Mutations in a nanobody designed against the PH domain of human Pleckstrin homology domain-containing family B member 2

Target PH domain: AFVKSGWLLRQSTILKRWKKNWFDLWSDGHLIYYDDQTRQNIEDKVHMPMDCINIRTGQECRDTQPPDGKSKDCMLQIVCRDGKTISLCAESTDDCLAWKFTLQDSRT

Starting nanobody (numbered sequentially, not by an antibody scheme): QVQLVESGGALVQPGGSLRLSCAASGFTDGIYTYSWYRQAPGKEREWVAAINSRGSLTSYEDSVKGRFTISRDDARNTVYLQMNSLKPEDTAVYYCARIIIHVEYNEDYWGQGTQVTVSS

Predicted structure:
């Protein structure tokens, strides 16, 4: 079952541009993201219990700046065991906290 | 309906301590967070601290880490913010918020705020 779904801005790895992706967090800890809410084109996925070693939020975020018009309080990063960091920006601070806590819960 | 009522705001000297309370009523079970926000005069509202529905996870804005503690008392349906080592820059109206997490949207509920003033 889904735990949380919605839009997040994600910073591309090479060009460092912010792209809007649709994210699904599953109750088994899979985080899957797509080009849009139709879920037709998978961009990538993360298995939170297996892959995630840390979640950074706000001022803890490294090597990135918020998109124009967004507070740093909307920022979160998923730090993965393989060295990948997924940099994200939620629609609001409240939404960022909601994502943070549900993502952290999904690791266990 | 969910109702949130903050209390405990006061005038304190720098270095002092204060405990804010947020009494909640009308809750149903679910996935949610409690958060404290603050808004100083002429500034945008900023997040301070949060706690998840089970009380197992907390999060703090960097400038308050080590000084502020968020906690909850389920028997009283109350969330607390213990503020120690208060500084003049902590002066603000403090708001309690409850964010109910649904799959594709959140429901936000806010209290009325309580004034904290840190001044010599």
């Amino acid at each position: 079952a889904f735990v949380k779904s919605g839009w997040l801005l994600r910073q591309s790895t090479i060009l460092k541009r912010w792209k809007k992706n649709w994210f699904d967090l599953w109750s088994d800890g899979h985080l899957i993201y797509y080009d849009d809410q139709t879920r037709q084109n998978i961009e990538d996925k993360v298995h939170m219990p297996m892959d995630c070693i840390n979640i950074r939020t706000g001022q803890e975020c490294r090597d990135t700046q918020p998109p124009d018009g967004k507070s740093k309080d909307c920022m979160l990063q998923i730090v993965c065991r393989d060295g990948k960091t997924i940099s994200l920006c939620a629609e609001s601070t409240d939404d960022c906290l909601a994502w943070k806590f549900t993502l952290q819960d999904s690791r266990t | 309906q969910v109702q949130l009522v903050e209390s405990g705001g006061a005038l304190v000297q720098p270095g002092g301590s204060l405990r804010l309370s947020c009494a909640a009523s009308g809750f149903t079970d679910g996935i949610y967070t409690y958060s404290w926000y603050r808004q100083a005069p002429g500034k945008e509202r900023e997040w301070v601290a949060a706690i998840n529905s089970r009380g197992s996870l907390t999060s703090y804005e960097d400038s308050v880490k080590g000084r502020f503690t968020i906690s909850r008392d389920d028997a009283r349906n109350t969330v607390y913010l213990q503020m120690n080592s208060l500084k003049p820059e902590d002066t603000a109206v403090y708001y309690c918020a409850r964010i109910i997490i649904h799959v594709e949207y959140n429901e936000d509920y806010w209290g009325q705020g309580t004034q904290v003033t840190v001044s010599s």

All structures and binding effects described here were predicted by computation, and none was measured.

Trial 1. Ser35Asp in CDR1 and Thr58Arg in CDR2 replaced binder residues that only grazed target Leu97 and Phe101, respectively. Against the starting design, the pair was strongly disfavored by the calculation. No reliable binding pose emerged. Placing charges beside a hydrophobic patch may have been costly, but neither mutation could be blamed individually.

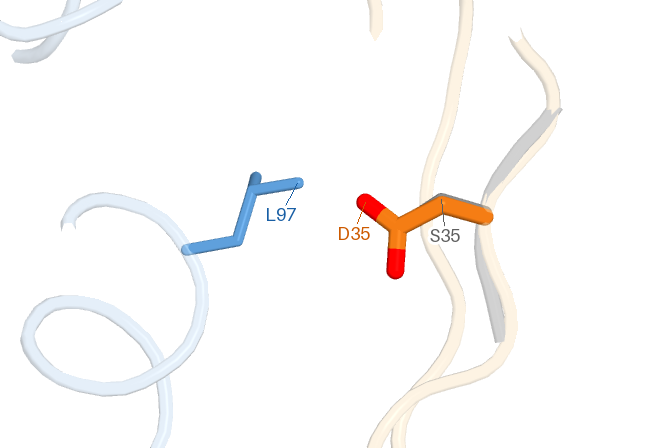
Ser35Asp is overlaid on the earlier pose near target Leu97, with the old side chain gray, the new one orange and the target blue. Here and below, any dashes link polar atoms that lie close in one sampled model; the text counts only contacts that most of the models share.

Trial 2. Ser35Trp put a large aromatic group where the binder's serine had brushed target Leu97. It was predicted to be very harmful, and the complex could not be modelled with confidence. This position probably lacked room for an indole ring.

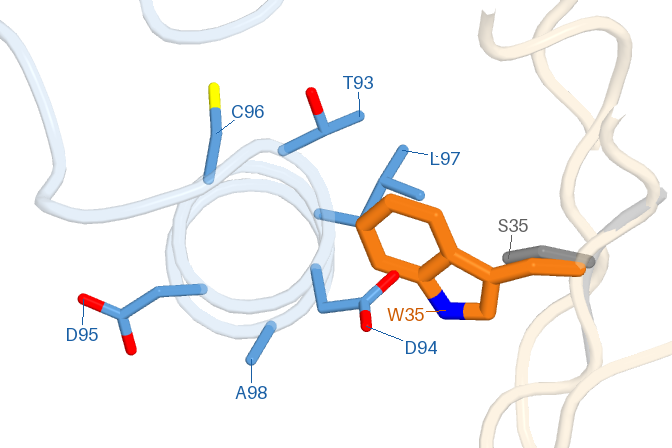
Ser35Trp is overlaid on the earlier pose beside target residues Thr93 to Ala98.

Trial 3. Ile99Asp changed a CDR3 residue that rested against target Asp94. The calculation strongly disfavored it and gave no dependable pose. Repulsion between neighboring carboxylates and the loss of nonpolar packing were both plausible causes.

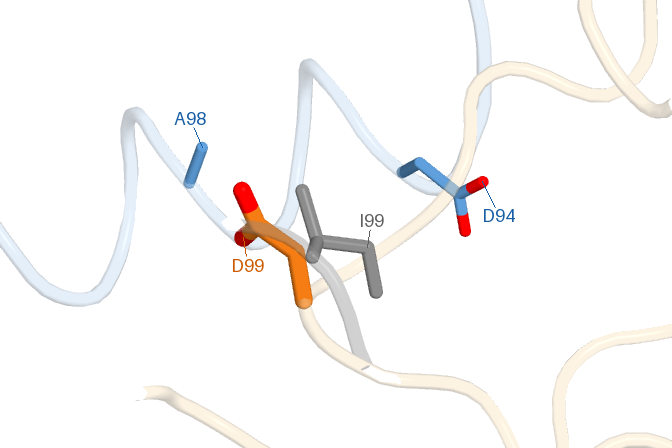
Ile99Asp is superimposed on the earlier pose with target Asp94 and Ala98.

Trial 4. Ile101Thr and Asp108Asn were combined in CDR3, where the isoleucine lay against target Ala98 and Thr102 and the aspartate sat near the like-charged target Asp94. Together they were predicted to be very harmful, leaving the binder's placement uncertain. Lost hydrophobic contact may have outweighed any relief of repulsion, although the two effects were not separated.

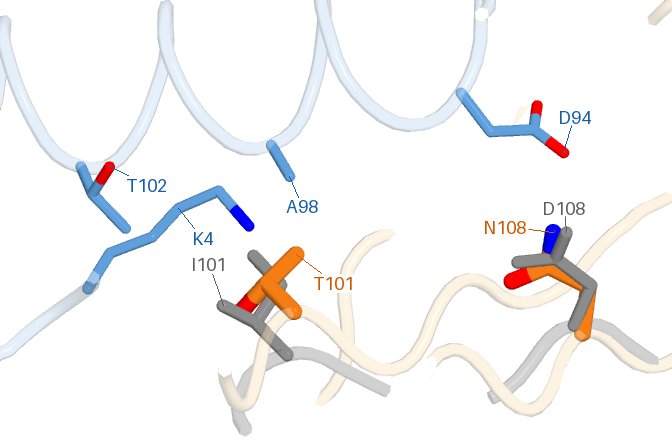
Ile101Thr and Asp108Asn are overlaid on the earlier pose with target Lys4, Asp94, Ala98 and Thr102.

Trial 5. Ser59Thr added a methyl group to a CDR2 residue that hydrogen-bonded to target Lys100 and touched Phe101. This was heavily disfavored by the calculation, with no trustworthy pose. Since threonine retains a hydroxyl, the likely problem was fitting its branched shape into the site.

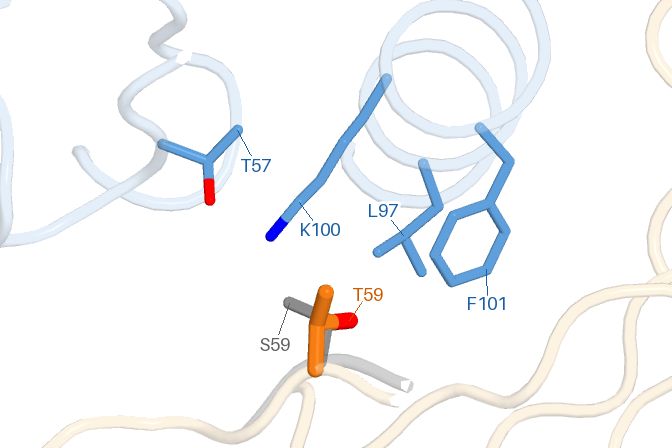
Ser59Thr is laid onto the earlier pose among target Thr57, Leu97, Lys100 and Phe101.

Trial 6. Ile101Leu altered the binder's contact with target Ala98 and Thr102, while Glu104Ala shortened a CDR3 side chain lying against target Trp22. The combination was predicted to be very harmful. Its contacts could not be established, and either the shifted branching or the truncation could have spoiled the fit.

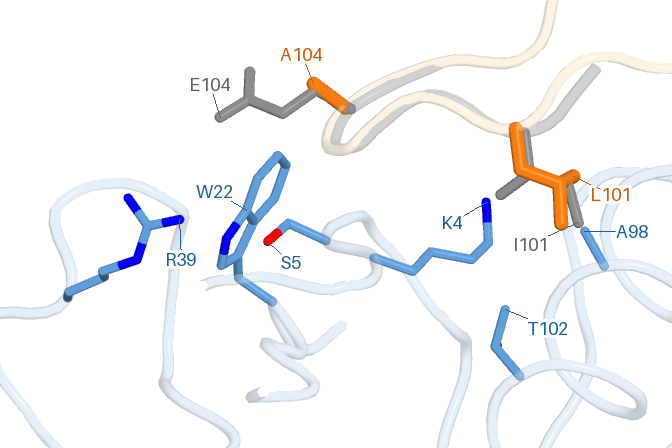
Ile101Leu and Glu104Ala are shown with target Lys4, Ser5, Trp22, Arg39, Ala98 and Thr102.

Trial 7. Leu57Thr replaced a CDR2 leucine that leaned on target Phe101. The calculation disfavored the mutation, and the resulting pose was unreliable. Threonine was probably too short to cover the aromatic ring as leucine had.

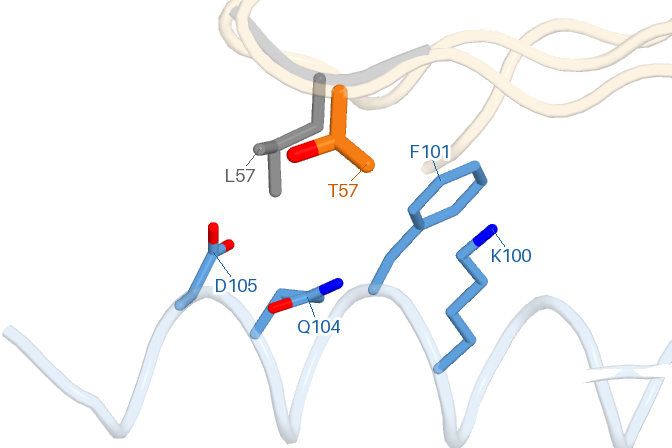
Leu57Thr is shown with target Lys100, Phe101, Gln104 and Asp105.

Trial 8. His102Pro changed a CDR3 residue in only marginal contact with target Val3 and Lys4. It was predicted to be very harmful, so the starting design remained the running best. No convincing pose was found. Proline restricts the backbone and lacks an amide hydrogen, so it may have distorted the loop where binder Val103 paired with the backbone of target Ser5.

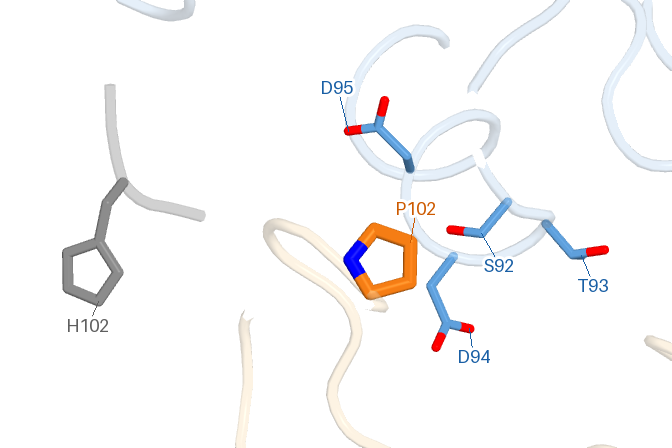
His102Pro is overlaid on the earlier pose with target Ser92, Thr93, Asp94 and Asp95.

Trial 9. Asp108Thr removed the binder's negative charge beside target Asp94. The calculation strongly favored this mutation, and the variant became the running best. Thr108 hydrogen-bonded to Asp94, and binder Val103 gained contact with target Lys4. The benefit probably came from exchanging a repelling carboxylate for a neutral hydrogen-bond donor. This cast suspicion on Ile101Thr in trial 4, though asparagine at 108 was never tested alone.

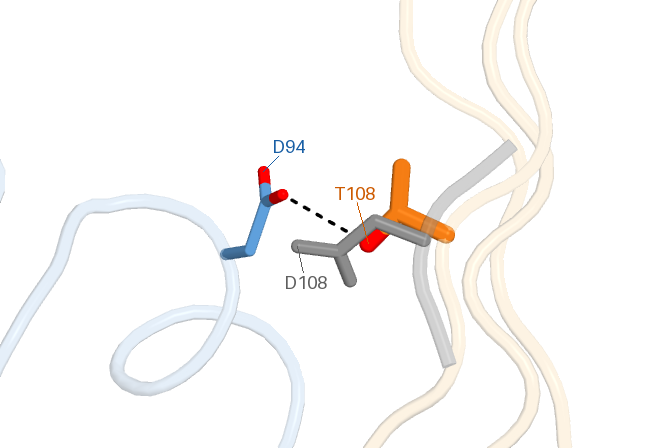
Asp108Thr is shown beside target Asp94.

Trial 10. Glu104Tyr replaced a glutamate that, in the new running best, only skimmed target Ser5, Trp22 and Arg39. It was predicted to be helpful and was carried forward with Thr108. Tyr104 settled against Ser5 and Trp22 and formed a hydrogen bond with Arg39. A broad ring with a polar tip appeared to suit this mixed aromatic and polar surface.

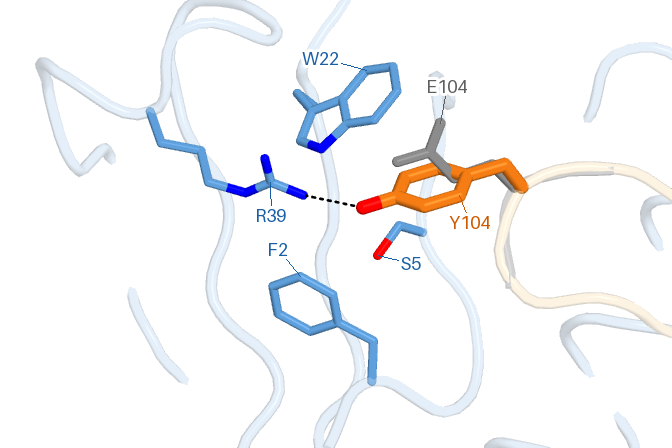
Glu104Tyr is shown with target Phe2, Ser5, Trp22 and Arg39.

Trial 11. Thr108Tyr enlarged the binder residue that hydrogen-bonded to target Asp94. Relative to the running best, it was disfavored by the calculation. Tyr108 kept the bond, and both it and binder Tyr37 pressed against Asp94. However, binder Ile99 lost its contact there, and binder Asn106 lost its hydrogen bonds to target Lys4 and Asp95. The ring seemed to fit only by displacing its CDR3 neighbors.

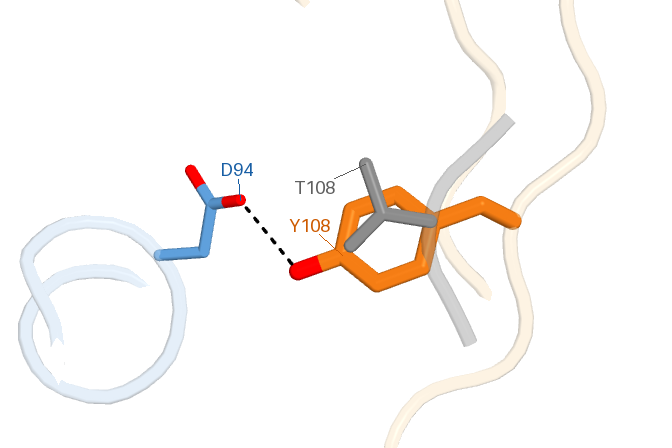
Thr108Tyr is shown beside target Asp94.

Trial 12. Tyr104Asp exchanged the binder side chain that covered target Ser5 and Trp22 and bonded to Arg39 for a short acidic one. This was predicted to be very harmful. Asp104 retained only a faint contact with Ser5. Although its charge complemented Arg39, it apparently lacked the reach for a salt bridge and the surface to replace the ring.

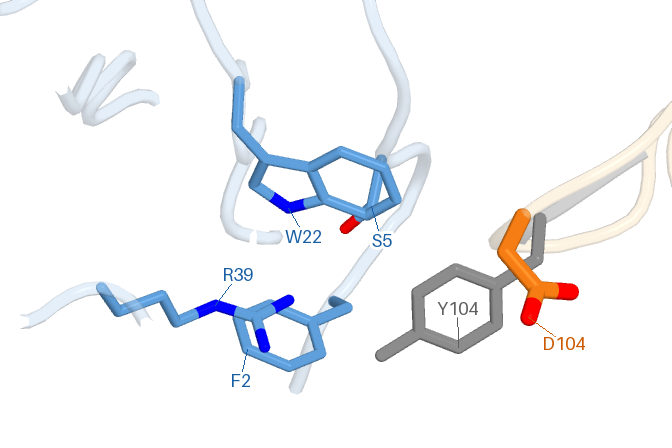
Tyr104Asp is shown with target Phe2, Ser5, Trp22 and Arg39.

Trial 13. Ile99Lys introduced a positive charge where the binder's isoleucine met target Asp94. The calculation strongly disfavored it, and no reliable complex was obtained. With trial 3, this suggested that the position needed nonpolar packing and tolerated neither charge, despite its acidic neighbor.

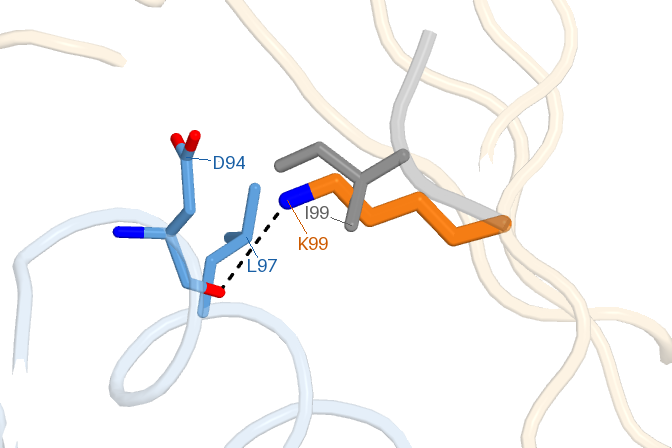
Ile99Lys is shown with target Asp94 and Leu97.

Trial 14. His102Gln was paired with Thr108Tyr, changing binder residues that lightly touched target Val3 and Lys4 and hydrogen-bonded to target Asp94, respectively. The pair was predicted to be harmful. Gln102 remained peripheral, while Tyr108 bonded to and lay against Asp94. Binder Ile99 and Asn106 lost the same contacts as in trial 11, suggesting that glutamine did not repair the disruption caused by tyrosine.

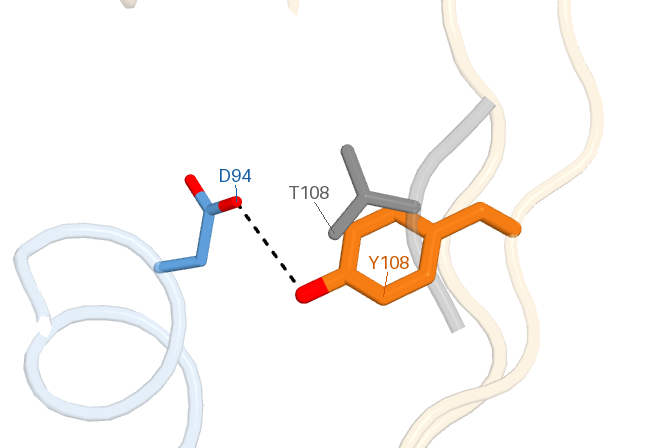
Thr108Tyr is shown with target Asp94.

Trial 15. Thr58Val and Val103His were made together. Binder Thr58 scarcely reached target Lys100, whereas Val103 contacted target Phe2 and Lys4 and shared a backbone hydrogen bond with Ser5. The pair was strongly disfavored by the calculation. Val58 only grazed target Phe101. His103 kept the Phe2 and Ser5 interactions and bonded to the Phe2 backbone but lost Lys4, while binder Tyr104 gained contact with Phe2. These contacts did not readily explain so large a penalty.

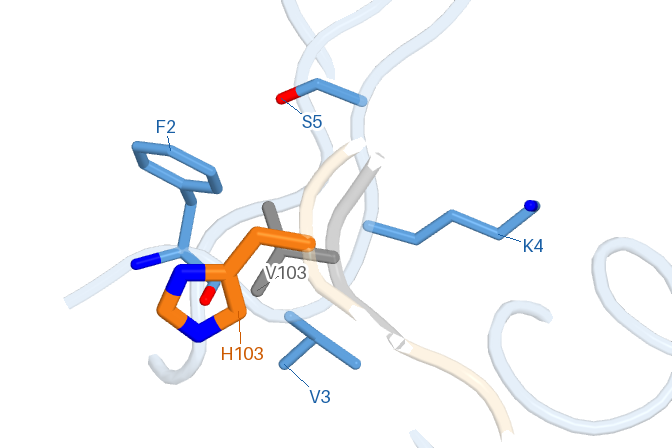
Val103His is shown with target Phe2, Val3, Lys4 and Ser5.

Trial 16. Thr33Ile in CDR1 and Leu57Arg in CDR2 changed residues that both touched target Phe101, with the leucine also reaching Gln104. The pair was predicted to be helpful and was kept. Ile33 spread across target Leu97, Ala98 and Phe101. Arg57 preserved leucine's contacts, hydrogen-bonded to the Gln104 backbone and formed a salt bridge with target Asp105. Unlike threonine in trial 7, arginine was apparently long enough to cover the ring and reach polar groups beyond it. Either mutation, or both, could have supplied the gain.

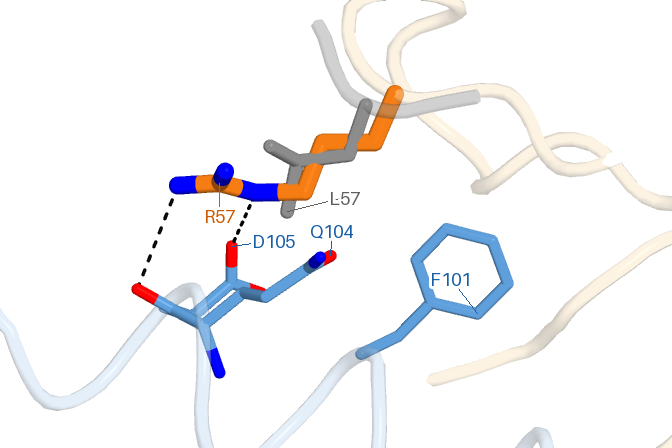
Leu57Arg is shown with target Phe101, Gln104 and Asp105.

The best design overall carried Thr33Ile, Leu57Arg, Glu104Tyr and Asp108Thr. The calculation strongly favored it over the starting design, and its interface was predicted with confidence.

Final nanobody: QVQLVESGGALVQPGGSLRLSCAASGFTDGIYIYSWYRQAPGKEREWVAAINSRGSRTSYEDSVKGRFTISRDDARNTVYLQMNSLKPEDTAVYYCARIIIHVYYNETYWGQGTQVTVSS

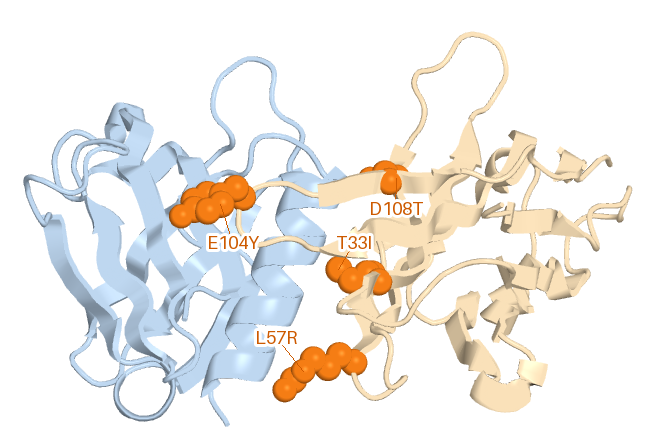
The whole final complex is shown with the target pale blue, the binder pale orange and the mutated side chains as orange spheres.

Taken together, the predictions favored a binder that covered the target's helical patch of Leu97, Ala98, Phe101 and Thr102 with nonpolar side chains, here Ile33, Trp47, Ala50 and Ile101. Around that patch they favored polar partners: binder Arg54 and Arg57 for target Asp105, a small Ser59 for target Lys100, and Lys65 for target Glu60. In CDR3, the preferred design kept Val103 paired with the target's Ser5 backbone and placed an aromatic Tyr104 against target Trp22 and Arg39. Target Asp94 was best met by nonpolar Ile99 and a compact, neutral donor at 108, which left binder Asn106 bonded to target Lys4 and Asp95.

On the binder, the predictions argued against bulky rings at 35 and 108, either charge at 99, aspartate at 104 or 108, threonine at 57 or 59, and proline at 102. An opposite charge nearby was not enough to make a mutation favorable, and the preferred side chains added polar bonds while preserving the packing around them.